User: What surface does this nanobody cover on its target, the bacterial large ribosomal subunit protein bL21?

Target: MSYAIIKTGGKQYRVRQGDRLRVEKLAGDVGAEISLDSVLALGGGADLKLGDGLGLVTAKILAHGRGRKIRIWKSKRRKGYEKRQGHRQSYTEIQITALPA

Starting nanobody: QVQLVESGGGLVQAGGSLRLSCVVSGSVSSYLLVGWYRQAPGKQRELVAAILEDGIPGYVDSVKGRFTISKDNAKKTVYLQMNSLKPEDTADYFCNLDLGGLRDNSVWGQGTQVTVSS

Here is the predicted structure of the unmutated complex.
């Protein structure tokens, strides 16, 4: 089965058509199709294709969100002057709709 | 902690050969790919060859047929055999280990210089 290796938000992912994954926040409305242009490699045959101009990976934006608060599970009493915000990373959930031809 | 150390660079005449080594040290249970990148003066770093964890290799067109990437899992070493070298292959060569989006998803070595004289 064909796959691509893409880089977005400083991270690399191996993706296939139909995969759902969370990536660093991307621009676009939920439901929009977008193109991912940082394609590092295409695989699925005997060899891995590398180089510039491998084409685009197309994805559909499924959701935008923020991750759960991390490291902020408290079982102790609240203190008066504390409004604590968890550190949350914005993400975009996408579904891969097409790999380059 | 994962570390990469490149070696094998040097000065070579056009048409000659070099073999680069990238020794991976530290605990690595899985990774996405190991890539050899190069950067010539004034240019961006570019991927030239990669090998997946399962051993499938890949090459850019400019090095296909001349370069061979391979690995030896027992020695935790990835090799780049460079044959029929050309002056345009002159660059700093870096290996990179990609962990597939985990904490440090990309680890780089210090580089090894390859100079091909005409």
């Amino acid at each position: 089965m064909s796959y691509a290796i893409i880089k977005t938000g400083g991270k690399q992912y191996r993706v296939r058509q139909g995969d759902r994954l969370r990536v660093e926040k991307l621009a676009g409305d939920v439901g929009a199709e977008i193109s991912l242009d940082s394609v590092l490699a295409l695989g699925g045959g005997a060899d891995l294709k590398l180089g510039d101009g491998l084409g685009l990976v197309t994805a559909k934006i499924l959701a935008h969100g923020r991750g759960r608060k991390i490291r902020i599970w408290k079982s102790k009493r609240r203190k008066g002057y504390e409004k604590r915000q968890g550190h949350r990373q914005s993400y975009t959930e996408i579904q891969i709709t097409a790999l380059p031809a | 902690q994962v570390q990469l150390v490149e070696s094998g660079g040097g000065l070579v005449q056009a048409g000659g050969s070099l073999r680069l080594s990238c020794v991976v040290s530290g605990s690595v249970s899985s990774y996405l790919l190991v890539g050899w990148y190069r950067q010539a003066p004034g240019k961006q770093r570019e991927l030239v060859a990669a090998i997946l964890e399962d051993g499938i290799p890949g090459y850019v067109d400019s090095v296909k047929g001349r370069f061979t990437i391979s690995k030896d899992n027992a020695k935790k070493t990835v090799y780049l055999q460079m044959n029929s070298l050309k002056p345009e292959d002159t660059a700093d060569y870096f290996c990179n280990l990609d962990l597939g989006g985990l904490r440090d998803n990309s680890v780089w070595g210090q580089g090894t210089q390859v100079t091909v004289s005409s």

Reply: It covers strands bearing the target's Tyr3, Ile5, Lys11, Gln12 and Arg14, and a loop bearing Asp47, Leu48 and Leu50. Numbering is sequential along each chain, not by an antibody scheme. All structures and substitution effects here are inferred by computation, not measured.

User: The first trial changes the binder's leucine 32 to arginine and proline 57 to tyrosine. Leu32, in CDR1, rests against target Gln12 and Arg14; Pro57, in CDR2, forms a backbone-to-backbone hydrogen bond with target Leu48. Does this tend to improve or spoil predicted binding?

Reply: It tends to spoil it, and no reliable pose emerges. Arg32 may repel target Arg14.

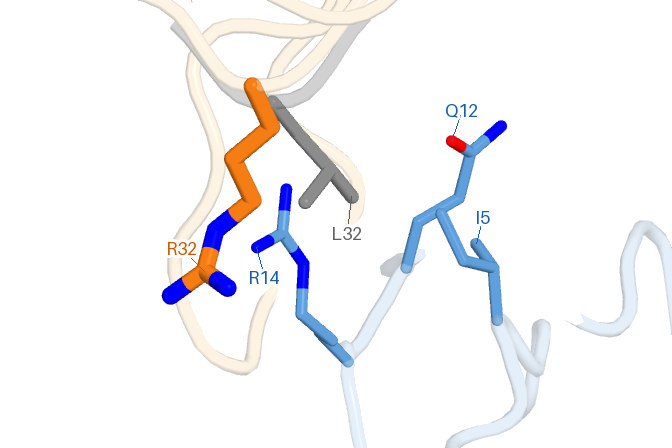
Leucine 32 to arginine, overlaid on the earlier pose near target Gln12 and Arg14, with old side chains gray, new orange and target residues blue. The close-ups each come from a single predicted structure, whose polar contacts are dashed; the text follows the consensus of the predictions, so the two can differ.

User: Rate isoleucine 56 to valine with glycine 58 to leucine. In CDR2, Ile56 contacts target Asp47, while Gly58 grazes target Leu48 and Leu50.

Reply: Very harmful, most likely, with no dependable pose predicted. Leucine may not fit where glycine sits.

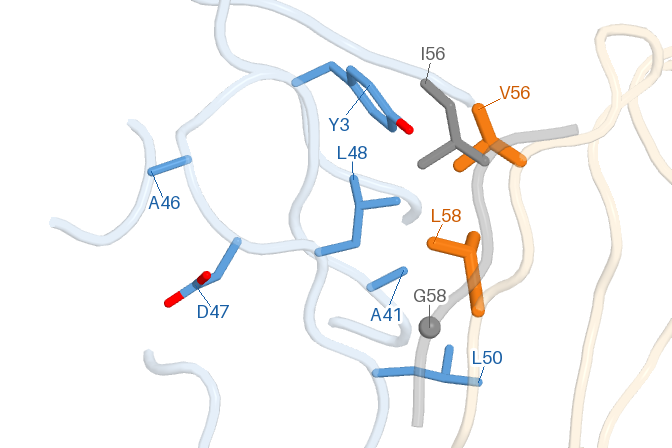
Isoleucine 56 to valine and glycine 58 to leucine, near target Asp47, Leu48 and Leu50.

User: Is predicted binding enhanced by isoleucine 56 to valine with proline 57 to leucine, at those same Asp47 and Leu48 contacts?

Reply: Yes, enhanced, and both carry forward. Val56 reaches target Leu48 as well as Asp47, and Leu57 keeps the backbone bond. Valine's presence here points to Leu58 as the previous trial's problem.

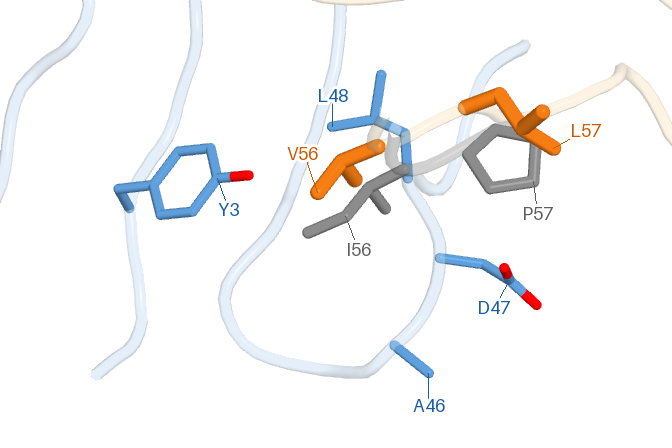
Isoleucine 56 to valine and proline 57 to leucine, near target Asp47 and Leu48.

User: Is valine 56 to glutamate with aspartate 98 to isoleucine expected to raise or reduce affinity? Val56 lies against target Asp47 and Leu48; Asp98, in CDR3, hydrogen-bonds to target Gln12.

Reply: Expected to reduce it, leaving the pose uncertain. Glu56 may repel Asp47, and isoleucine's side chain cannot hydrogen-bond.

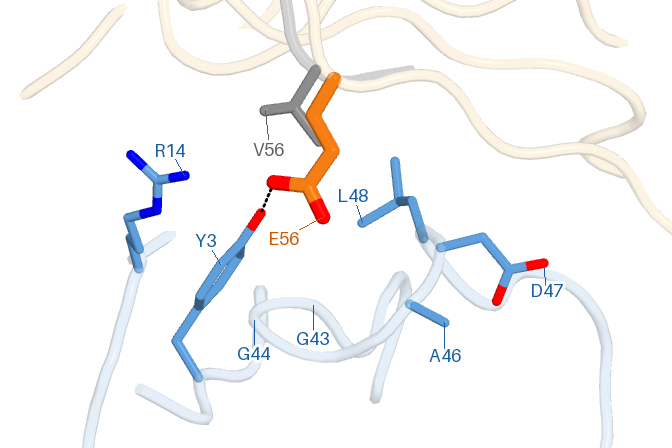
Valine 56 to glutamate, near target Asp47 and Leu48.

User: Do leucine 57 to threonine, glycine 58 to asparagine and tyrosine 59 to arginine undermine the best design so far? Leu57 bonds to target Leu48; the others skim Leu48 and Leu50.

Reply: Yes, predicted binding falls sharply, with no credible pose. Polar side chains may suit these target leucines poorly.

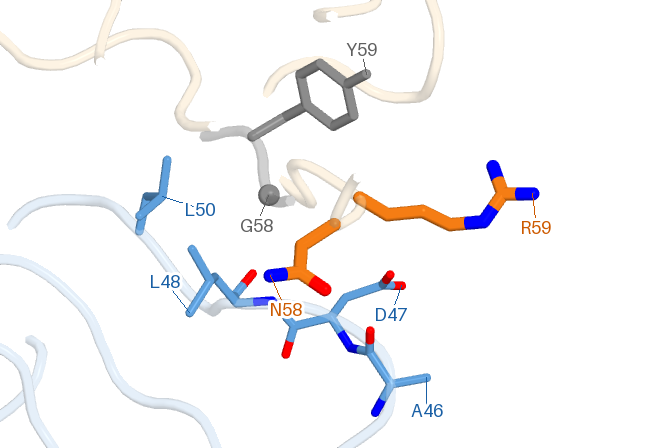
Glycine 58 to asparagine and tyrosine 59 to arginine, overlaid on the earlier pose near target Leu48 and Leu50.

User: Does leucine 32 to lysine with glycine 58 to leucine help or hurt? Leu32 meets target Gln12 and Arg14, and Gly58 borders target Leu48 and Leu50.

Reply: It hurts predicted binding badly, and the pose is unresolved. Two suspects recur: positive charge near Arg14 and bulk at 58.

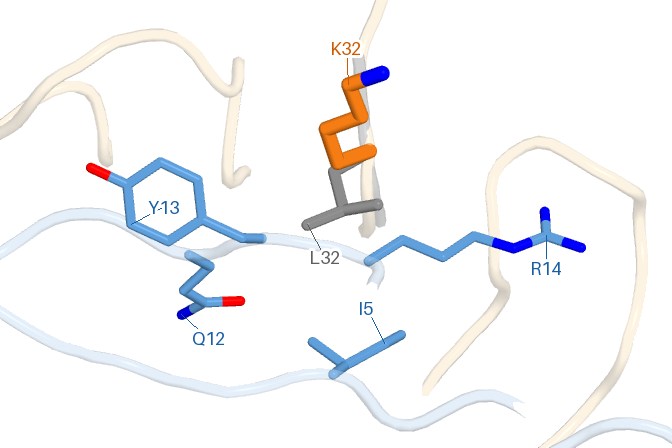
Leucine 32 to lysine, overlaid on the earlier pose near target Gln12 and Arg14.

User: Rate aspartate 98 to glutamate with glycine 100 to arginine. Asp98 bonds to target Gln12, which Gly100 only brushes.

Reply: Neutral for predicted binding, most likely, so neither is kept. Glu98 preserves the bond, while Arg100 approaches the like-charged target Arg14 at no evident net cost.

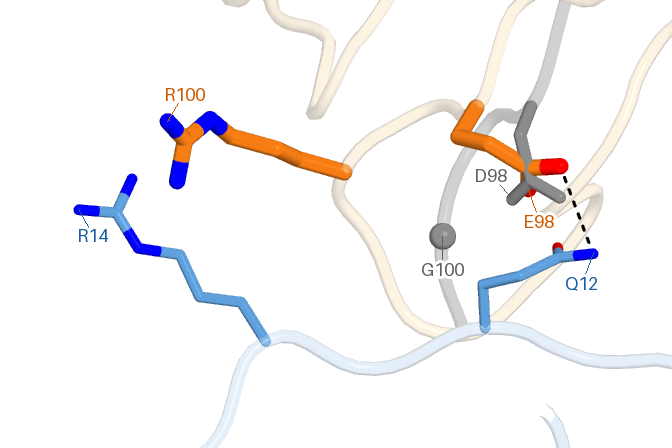
Aspartate 98 to glutamate and glycine 100 to arginine, near target Gln12 and Arg14.

User: Is predicted binding enhanced by leucine 57 to isoleucine, aspartate 98 to serine and leucine 102 to tyrosine? Leu57 bonds to target Leu48 and Asp98 to target Gln12; Leu102, in CDR3, has no stable contact.

Reply: Yes, and all three join the best design so far. Both bonds survive, Tyr102 adds a backbone hydrogen bond to target Lys11, and binder Leu32 gains target Ile5. These additions may explain the improvement, though no substitution earns individual credit.

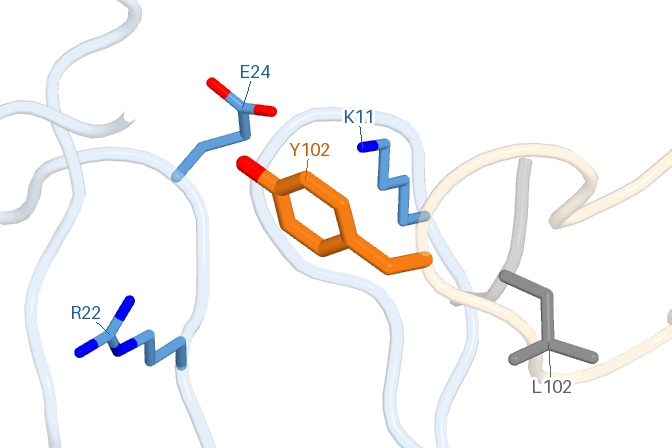
Leucine 102 to tyrosine, near target Lys11, Arg22 and Glu24.

User: What is expected of leucine 52 to phenylalanine with tyrosine 102 to lysine? Leu52, in CDR2, nestles against target Tyr3 and Leu48; Tyr102 holds the Lys11 bond.

Reply: A large loss of predicted affinity, with no trustworthy pose. Phenylalanine may overfill its site, and Lys102 may repel target Lys11.

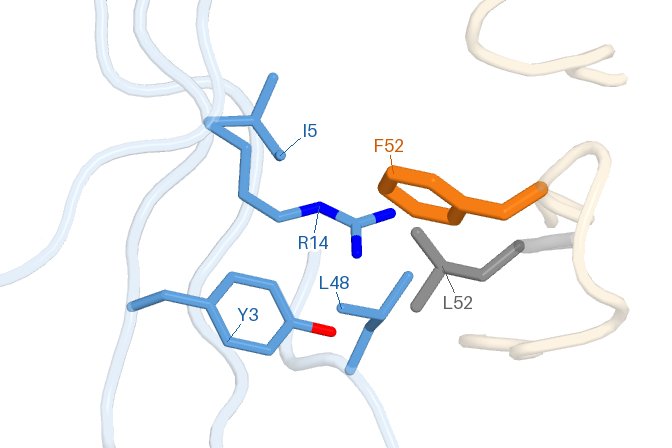
Leucine 52 to phenylalanine, near target Tyr3 and Leu48.

User: Do leucine 32 to valine, asparagine 96 to histidine and serine 106 to glutamine undermine the design? Leu32 now contacts target Ile5 and Arg14; the two CDR3 residues graze target Gln12.

Reply: Yes, predicted binding weakens. Gln106 hydrogen-bonds to target Gln12 and the Gly10 backbone, and His96 stays peripheral, but the shorter Val32 loses Ile5. That hydrophobic contact may outweigh the new bonds.

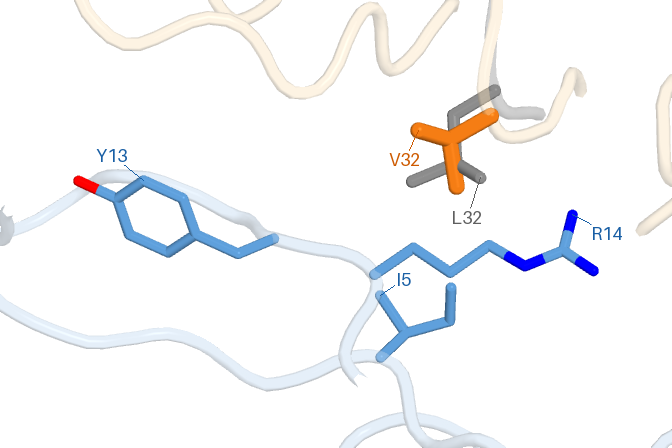
Leucine 32 to valine, near target Ile5 and Arg14.

User: Does glycine 58 to tyrosine with tyrosine 59 to valine improve or spoil things? Both originals lightly touch target Leu48 and Leu50.

Reply: It spoils predicted binding severely, leaving no settled pose. Position 58 may lack room for a side chain, or need glycine's backbone freedom.

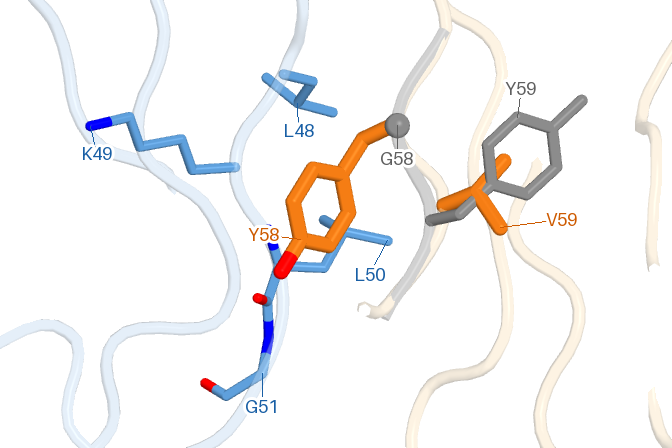
Glycine 58 to tyrosine and tyrosine 59 to valine, overlaid on the earlier pose near target Leu48 and Leu50.

User: Rate leucine 32 to phenylalanine, isoleucine 57 to threonine and serine 98 to arginine. Leu32 contacts target Ile5 and Arg14, Ile57 bonds to target Leu48, and Ser98 to target Gln12.

Reply: Very harmful, most likely, with no convincing pose predicted. Phe32 and Arg98 could crowd the target's strands.

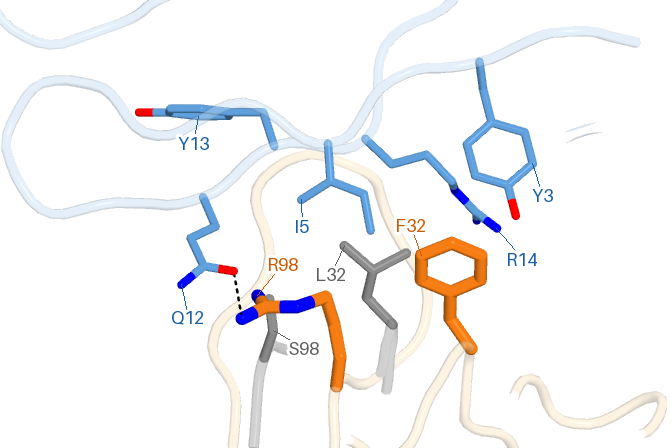
Leucine 32 to phenylalanine and serine 98 to arginine, near target Ile5, Gln12 and Arg14.

User: Is predicted binding enhanced by alanine 50 to serine, glycine 100 to aspartate and tyrosine 102 to aspartate? Ala50, in CDR2, skims target Leu48 and Leu50, Gly100 skims target Gln12, and Tyr102 bonds to target Lys11.

Reply: No, greatly diminished. Ser50 meets target Leu50, Asp100 finds no lasting partner, and Asp102 loses the Lys11 bond despite its complementary charge. That loss plausibly contributes.

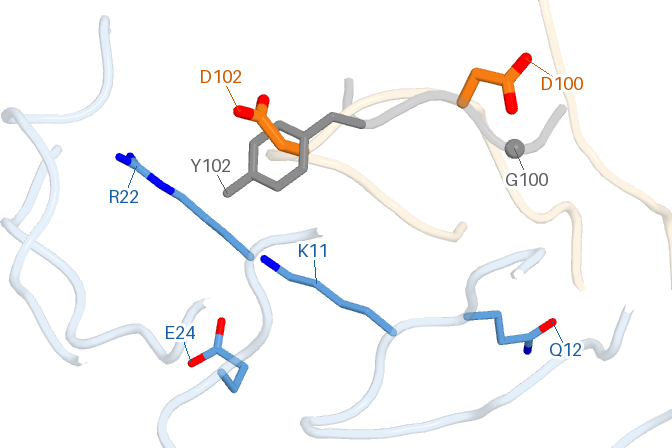
Tyrosine 102 to aspartate and glycine 100 to aspartate, near target Lys11 and Gln12.

User: Should leucine 33 to isoleucine, glycine 58 to isoleucine and glycine 100 to asparagine raise or reduce affinity? Leu33, in CDR1, rests on target Ile5; the glycines lie beside target Leu48 and Gln12, respectively.

Reply: They are expected to reduce it greatly, and the pose is indeterminate. Replacing Gly58 is again the likeliest cause.

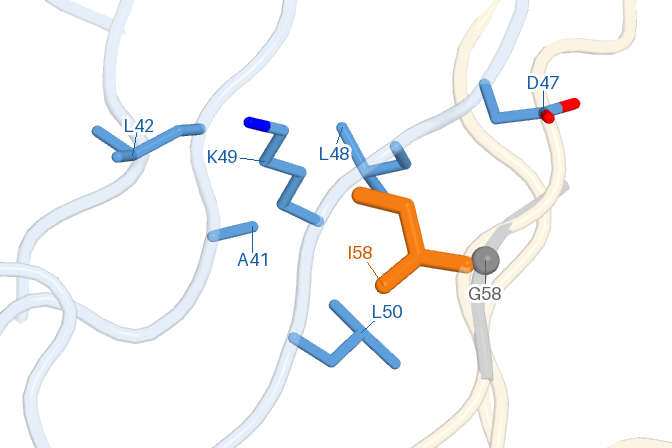
Glycine 58 to isoleucine, overlaid on the earlier pose near target Leu48 and Leu50.

User: Do tyrosine 59 to phenylalanine, serine 98 to isoleucine and asparagine 105 to glutamate undermine the design? Tyr59 brushes target Leu48 and Leu50, Ser98 bonds to target Gln12, and CDR3's Asn105 lies against target Lys11 and Gln12, bonding to the latter's backbone.

Reply: Yes, predicted binding declines. Phe59 changes little, but Ile98 touches Gln12 without bonding and Glu105 disengages. The Leu33 contact with Ile5 and the Tyr102 bond also vanish, suggesting that polar anchors on Gln12 steady their neighbors.

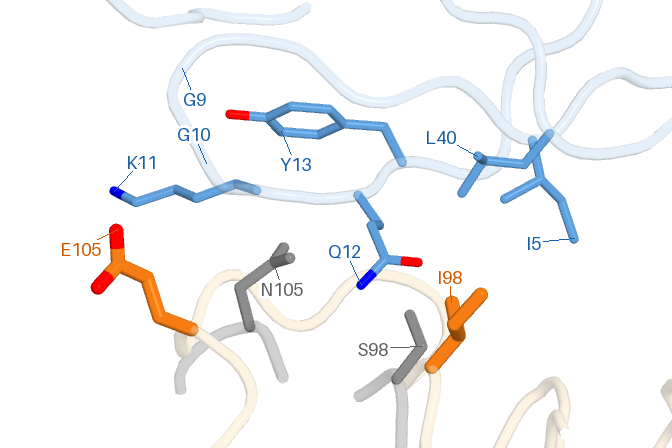
Asparagine 105 to glutamate and serine 98 to isoleucine, near target Lys11 and Gln12.

User: Does leucine 32 to phenylalanine with leucine 33 to arginine help or hurt? Both leucines cover target Ile5, and Leu32 also meets target Arg14.

Reply: It hurts predicted binding severely, with no reliable pose. Bulk at 32 and positive charge near Arg14 are both plausible causes.

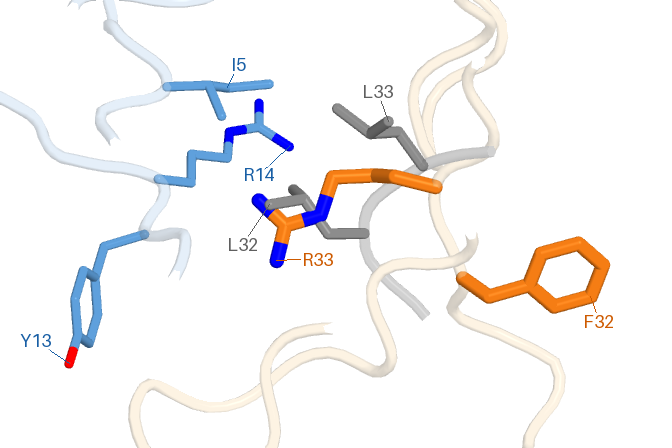
Leucine 32 to phenylalanine and leucine 33 to arginine, overlaid on the earlier pose near target Ile5 and Arg14.

User: Rate leucine 33 to aspartate, valine 56 to proline and serine 106 to glutamate. Leu33 contacts target Ile5, Val56 contacts target Asp47, and Ser106 grazes target Gln12.

Reply: Harmful to predicted binding, most likely. Asp33 forms a salt bridge with target Arg14, Pro56 meets target Leu48, and Glu106 brushes target Lys11. But the binder shifts, losing Leu32's contacts and the Tyr102 bond, which the salt bridge apparently cannot offset.

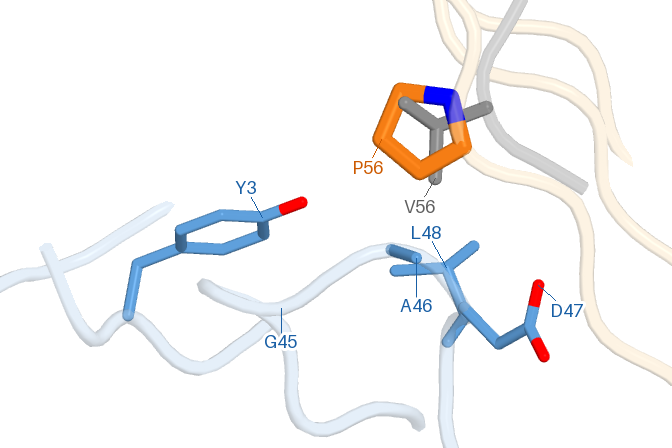
Valine 56 to proline, near target Asp47 and Leu48.

User: Is predicted binding enhanced by leucine 33 to tyrosine with tyrosine 102 to glutamine? Leu33 sits on target Ile5, and Tyr102 bonds to target Lys11.

Reply: Yes, enhanced, and both are kept. Tyr33 retains Ile5 while also lying against target Gln12 and hydrogen-bonding to it; Gln102 preserves the backbone bond. Tyrosine's hydrophobic ring and polar tip may suit this mixed surface, though the substitutions are not tested separately.

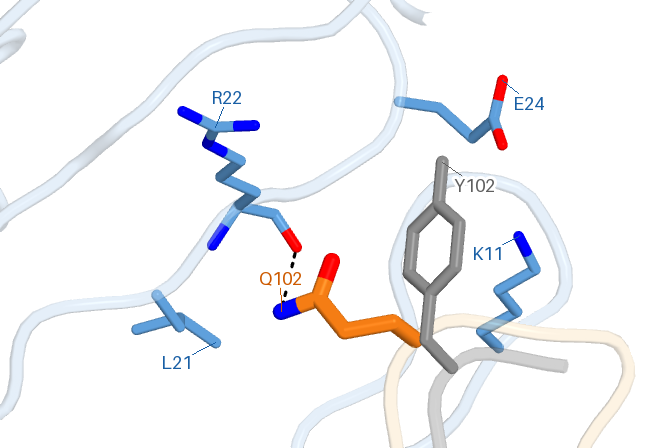
Tyrosine 102 to glutamine, near target Lys11, Arg22 and Glu24.

User: Which design is best overall, and what does this target want?

Reply: That one, with Tyr33, Val56, Ile57, Ser98 and Gln102. It is predicted to bind far better than the start, with moderate confidence in its interface.

Final nanobody: QVQLVESGGGLVQAGGSLRLSCVVSGSVSSYLYVGWYRQAPGKQRELVAAILEDGVIGYVDSVKGRFTISKDNAKKTVYLQMNSLKPEDTADYFCNLSLGGQRDNSVWGQGTQVTVSS

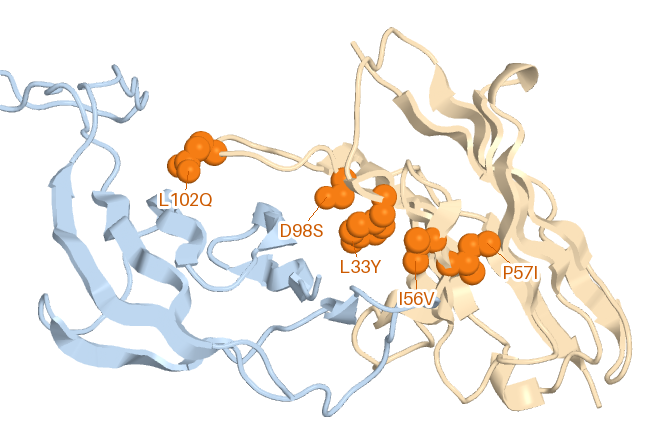
The final complex, with the target pale blue, the binder pale orange and changed side chains as orange spheres.

The predictions favor hydrophobic binder residues along the target's loop: Leu47 and Val60 against Leu50, Leu52 against Tyr3 and Leu48, Val56 against Asp47 and Leu48, and Ile57 bonding to Leu48 through its backbone. Over the strands, they favor Leu32 and Tyr33 covering target Ile5, hydrogen bonds to target Gln12 from Tyr33, Asn96, Ser98 and Asn105, and a neutral polar residue at 102 whose backbone bonds to target Lys11.

They disfavor replacing the binder's Gly58 or Leu32, enlarging Leu52, putting isoleucine at 98, and placing charge at 33, 56, 102 or 105. Since every trial combines substitutions, each of these preferences remains an inference.